Engineer: What is the target?

Analyst: An ATP-binding protein from an unclassified Streptomyces, possibly just one domain of it. The site is a strand edge and neighboring helices and loops. Every structure and outcome here is computed, and none rests on a binding measurement.

Engineer: The target sequence is: MASTSRGGRTYLSTPTSTGPPGYIETLERSDESVDRAEAFARHAVRVWSLDPVADRVALVMRELASNAVAFGTRGSICAAVRRVERRAVRVEVTDHARALPFLAPAASSGLRRVDEVAADWGTERLSWGGKAVWAIVRE

The starting design, a 74-residue minibinder, is: MIKAEKIEIDDDIVVYIYKEGDIIMVDIYFNAKDVEIDIELIPPSLSIEFDEDVSREEAIRSAKDLIEYIEKLR

Predicted complex (target, then binder):
Amino acid sequence: MASTSRGGRTYLSTPTSTGPPGYIETLERSDESVDRAEAFARHAVRVWSLDPVADRVALVMRELASNAVAFGTRGSICAAVRRVERRAVRVEVTDHARALPFLAPAASSGLRRVDEVAADWGTERLSWGGKAVWAIVRE
Amino acid sequence: MIKAEKIEIDDDIVVYIYKEGDIIMVDIYFNAKDVEIDIELIPPSLSIEFDEDVSREEAIRSAKDLIEYIEKLR
């Protein structure tokens, strides 16, 4: 789990009808894990009864996980799905790869698709050297 | 040094419940019955975050629901 010491970046909301606001899975770096991350994200959205955003959340998770698998070299990836507003979901993939400083996620076709469907997205370098890519999908 | 409640589920699944800042963490480890786990060093297979005081019963139920879902995917 990424540190919460960065004030104001905690995206948590009180559930209004069901379930906890965050789900996290650690996955091996493999193509099968991309399918699992996508299914995991759909499950979280179903728990929250946010079906209108399910396809976009799944698409975002698939693209972020695929990016992490394609451009990482070792270690696991961490897929997280958080309900940050009543009708908004934050998808995050953290990888343990020592990413190059100028790796251009926006140049990948997957991140172009994320940019088209997400309300916002970005990257974050983690204190231990890993990298997180996140996106917010809003209804 | 994290103070966590350890809960064993079924034969070999262990759940740790602890607070990290304002977040309640529920970490789930597979194949971990009777194994001492340093949760600061070993990442869990699954985690669930809560942003309010969650009852022990709700945390366990949430963990079991997620475990059941994940096992269907294998």

How do they meet?

Analyst: The binder's fourth strand pairs with the target's strand at G22 to T26, while its helix reaches target Y23, A39 and H43. Each round is compared with the incumbent, the best design so far.

Engineer: First come E to A at position 49 and D to E at position 51.

Analyst: The pair is predicted to be harmless, but the pose differs. Binder E49 gives up its salt bridge with target R82, and the new residues make backbone hydrogen bonds around target H96 and R98. This says little about the original interface, and the starting design stays.

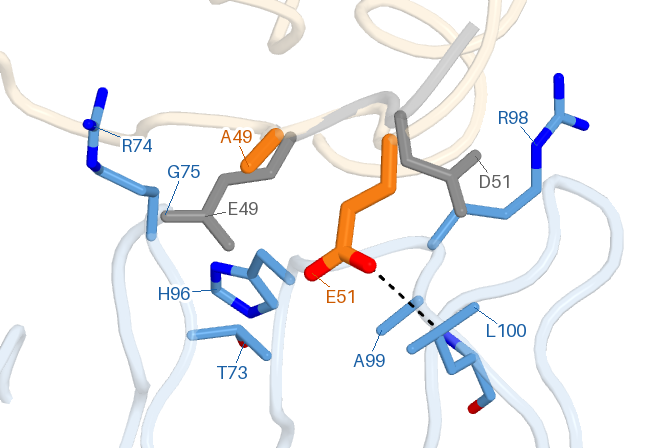
E to A at 49 and D to E at 51, overlaid near target H96 and R98, with old side chains gray, new ones orange and target residues blue. The close-ups each come from a single predicted structure, whose polar contacts are dashed; the description keeps to bonds found in a majority of the models.

Engineer: What about R to W at position 74?

Analyst: The calculation strongly disfavors it, and no reliable pose emerges. This terminal arginine only grazes target R36, so its contacts don't explain the loss.

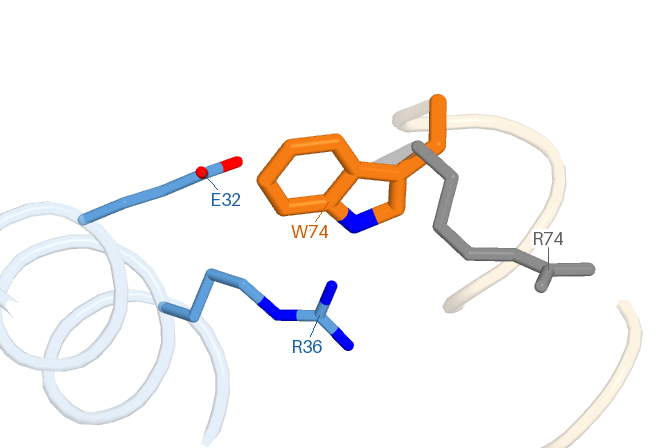
R to W at 74, overlaid near target E32 and R36.

Engineer: And P to Q at position 44, with L to W at position 46?

Analyst: They are predicted to be harmful. In the strand, W46 keeps leucine's contacts with target E25 and F40 and adds a hydrogen bond to E25. However, the loop residue at 44 loses its backbone hydrogen bond to target T26, which may outweigh that gain.

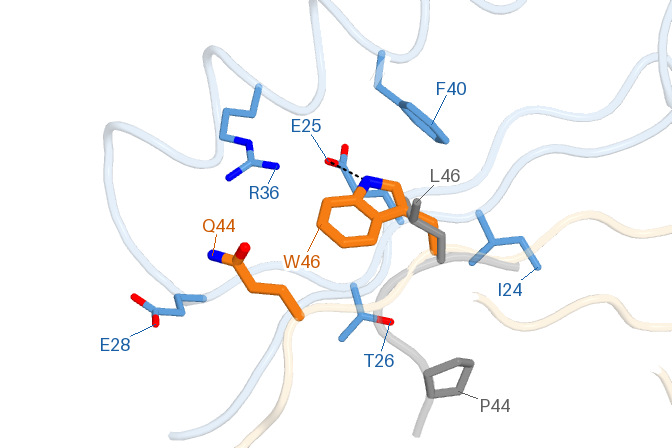
P to Q at 44 and L to W at 46, beside target E25, T26 and F40.

Engineer: Next, Y to F at position 69 and L to M at position 73.

Analyst: The calculation favors these helix mutations, and both enter the incumbent. F69 gives up tyrosine's hydrogen bond to the target A39 backbone but now rests against A39 and F40 as well as H43. M73 reaches A39, where leucine had no lasting contact. Nonpolar packing seems to suit this patch, though the credit can't be divided.

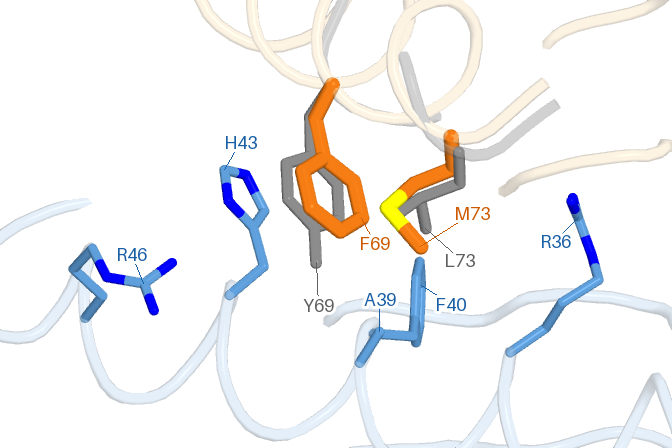
Y to F at 69 and L to M at 73, beside target A39, F40 and H43.

Engineer: How does D to P at position 22 fare?

Analyst: It is predicted to be harmless, and the incumbent stands. Neither loop residue holds a contact with the target, although binder D51 loses its packing against target Y11.

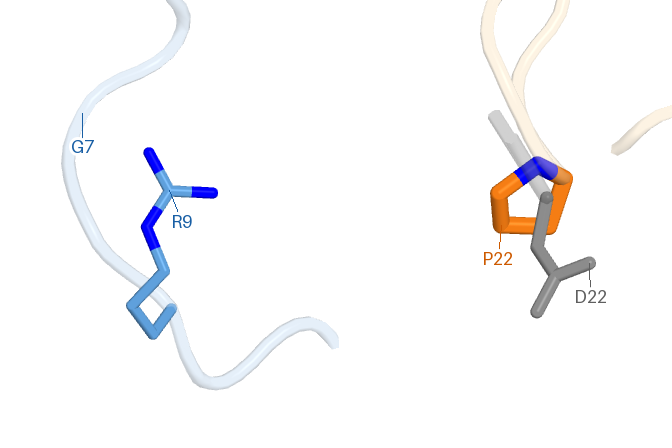
D to P at 22, near target G7 and R9.

Engineer: Take P to L at position 44 and E to Q at position 49.

Analyst: These are strongly disfavored, leaving the pose uncertain. In the incumbent, P44 hydrogen-bonds to target T26 and E49 pairs with target R82. Glutamine lacks the charge for that salt bridge, but either mutation could be responsible.

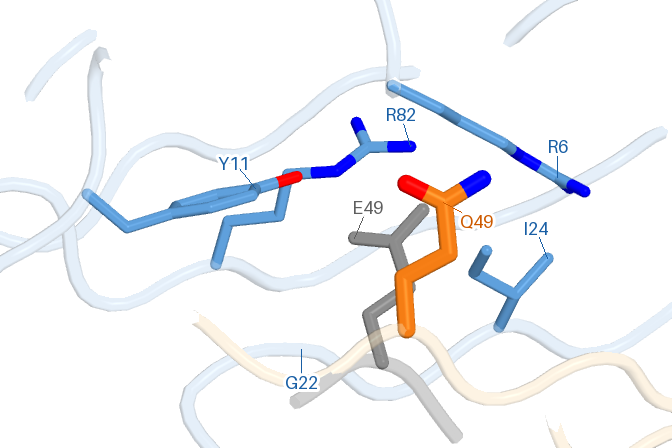
E to Q at 49, overlaid near target G22, I24 and R82.

Engineer: What of L to F at position 46 and E to M at position 49?

Analyst: The prediction is that they are harmful. F46 adds target F40 to its E25 contact, but binder I70 loses F40 and D51 loses target Y11. M49 keeps the backbone bond to target G22 and touches R82, yet loses the salt bridge and the I24 contact. Nonpolar packing may be a poor substitute for the charge pair.

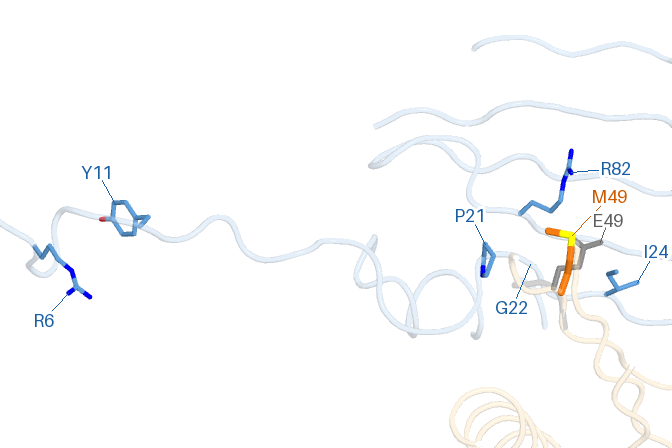
E to M at 49, beside target G22, I24 and R82.

Engineer: Now D to Y at position 51.

Analyst: It is predicted to be helpful and joins the incumbent. The pose shifts, and this loop residue stays against target P21 while leaving Y11. Aromatic rings often stack well on proline, which may explain the gain.

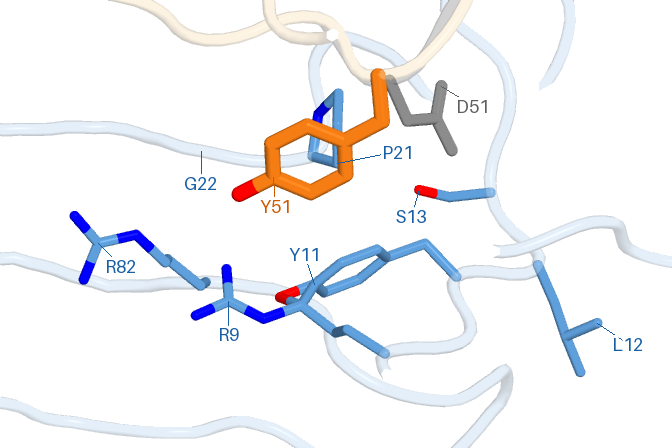
D to Y at 51, near target Y11 and P21.

Engineer: Then E to K at position 49, plus F to L at position 50?

Analyst: The calculation weighs heavily against them and gives no dependable pose. Lysine would put a positive charge by target R82, and leucine removes the ring lying on target P20. Both could plausibly hurt.

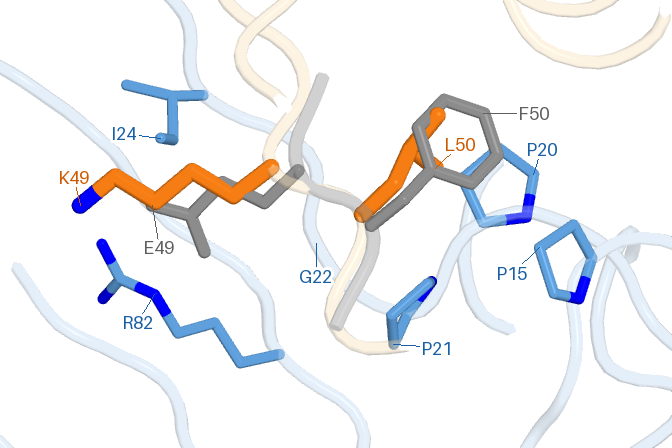
E to K at 49 and F to L at 50, overlaid near target P20 and R82.

Engineer: How about S to H at position 45 and S to W at position 47?

Analyst: They are predicted to be very harmful, with no trustworthy placement of the binder. The serines' backbones pair with target T26 and I24, and bulkier side chains may disturb that pairing.

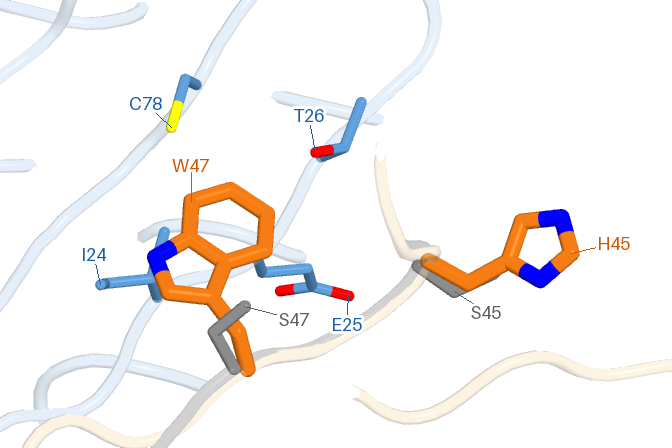
S to H at 45 and S to W at 47, overlaid near target I24 and T26.

Engineer: And S to F at position 47, with R to M at position 74?

Analyst: This pair is strongly disfavored. F47 retains the backbone bond and packing with target I24, M74 removes a like charge near target R36, and binder E20 and M25 gain contacts with target R9. Those contacts don't account for the drop.

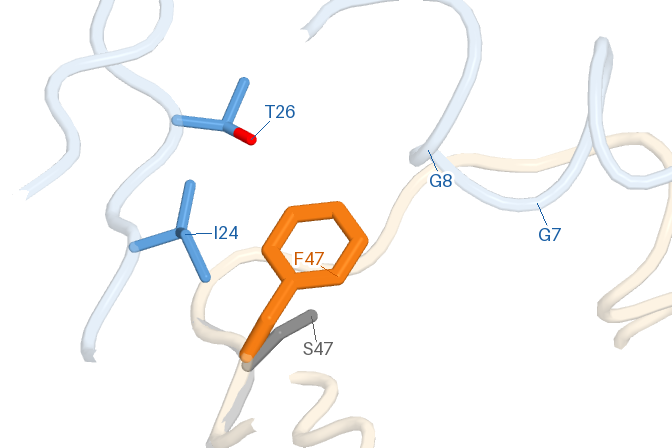
S to F at 47, overlaid near target I24 and T26.

Engineer: What does D to R at position 38 do?

Analyst: It is predicted to do great harm, and the pose becomes uncertain. D38 sits in a loop with no persistent target contact, so the interface offers no explanation.

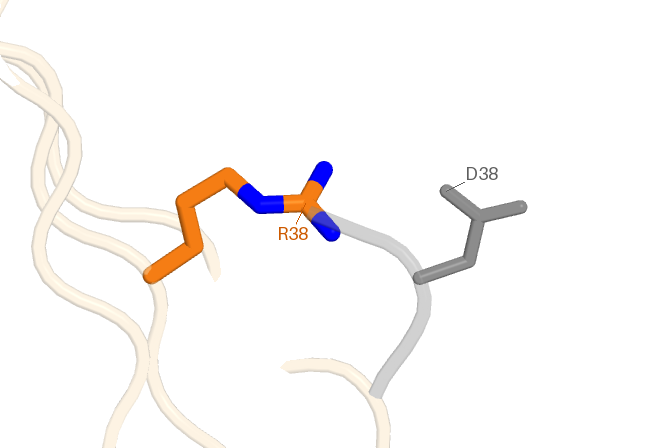
D to R at 38, overlaid, with no target residue near enough to draw.

Engineer: And E to A at position 49, alone?

Analyst: The calculation strongly disfavors it. The backbone bond to target G22 survives, but the R82 salt bridge and the packing on G22 and I24 vanish, and the pose shifts. This isolates the value of the glutamate side chain here. The opening round's tolerance of alanine came with a different background and pose.

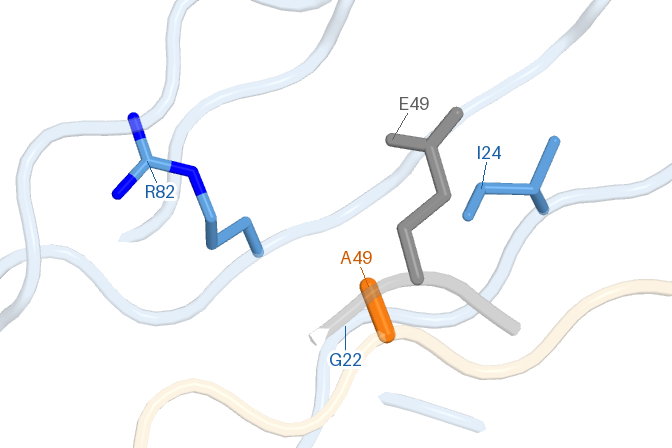
E to A at 49, beside target G22, I24 and R82.

Engineer: Consider S to D at position 45 and S to R at position 62.

Analyst: Together they are predicted to be harmful. D45 preserves the backbone bond to target T26. In the helix, S62 only brushes target P20, whereas R62 lies against P21, so an added contact is no guarantee of improvement.

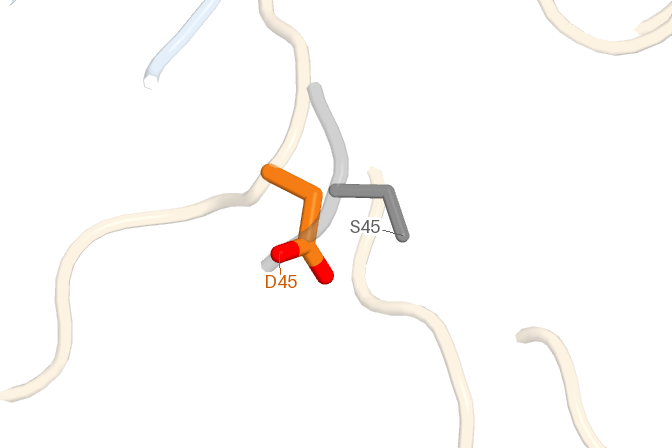
S to D at 45, with no target residue near enough to draw.

Engineer: What about E to W at position 49 and F to Q at position 69?

Analyst: They are heavily disfavored, and no convincing pose remains. The mutations remove both the charge partner of target R82 and the ring against target A39, F40 and H43, so the blame can't be assigned.

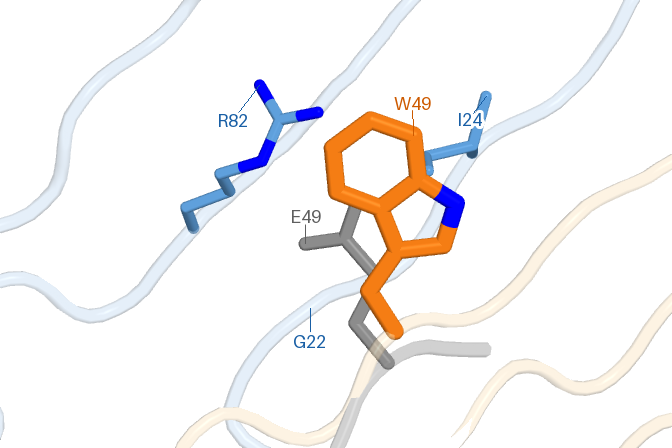
E to W at 49, overlaid near target G22, I24 and R82.

Engineer: And S to D at position 45 by itself?

Analyst: It is predicted to be harmless, though it isn't carried forward. The backbone bond to target T26 holds, and binder E52 gains a contact with target T18. That suggests R62, alone or in combination, caused the earlier loss.

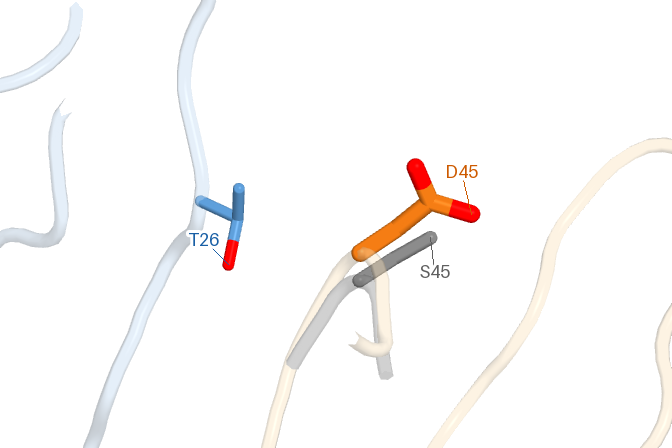
S to D at 45, beside target T26.

Engineer: How do E to R at position 52 and E to L at position 58 fare?

Analyst: The calculation strongly disfavors them, yielding no reliable pose. Loop residue E52 only skims target S13 and T14, and helix residue E58 skims P15 and T16. Such light contacts explain little, though the lost negative charge might matter.

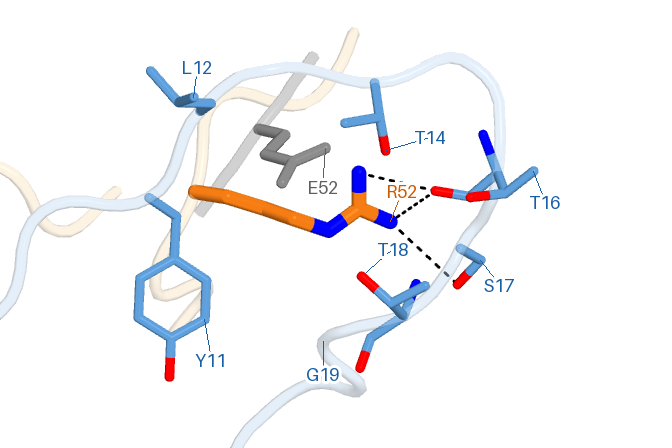
E to R at 52, overlaid near target T14, T16 and T18.

Engineer: Which design is best overall?

Analyst: The one with Y to F at position 69, L to M at position 73 and D to Y at position 51. The calculation greatly favors it over the start and is confident of its interface. Its sequence is: MIKAEKIEIDDDIVVYIYKEGDIIMVDIYFNAKDVEIDIELIPPSLSIEFYEDVSREEAIRSAKDLIEFIEKMR

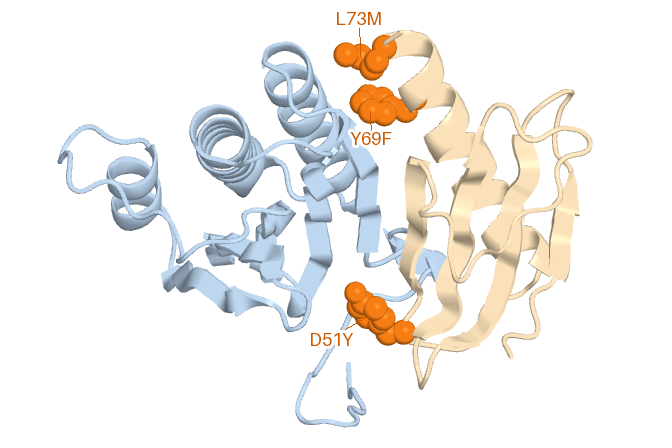
The final complex, with the target pale blue, the binder pale orange and the mutated side chains as orange spheres.

Engineer: So what does this target want from a binder?

Analyst: The predictions favor a strand whose backbone pairs with target T26, I24 and G22 through binder positions 45, 47 and 49, with glutamate at 49 to meet target R82. They favor an aromatic ring at 51 against target P21, and nonpolar F69 and M73, as a pair, on the target helix around A39. Binder L46, I48, F50, L66 and I70 supply further packing, and position 45 accepts serine or aspartate.

The predictions argue against losing the glutamate at 49 in this pose. Bulky residues at 46 or 47, arginine at 62 and replacing P44 also look risky, though each appears only alongside another mutation. Even residues with little or no target contact deserve caution, since replacing binder D38 or R74 brings a large predicted loss.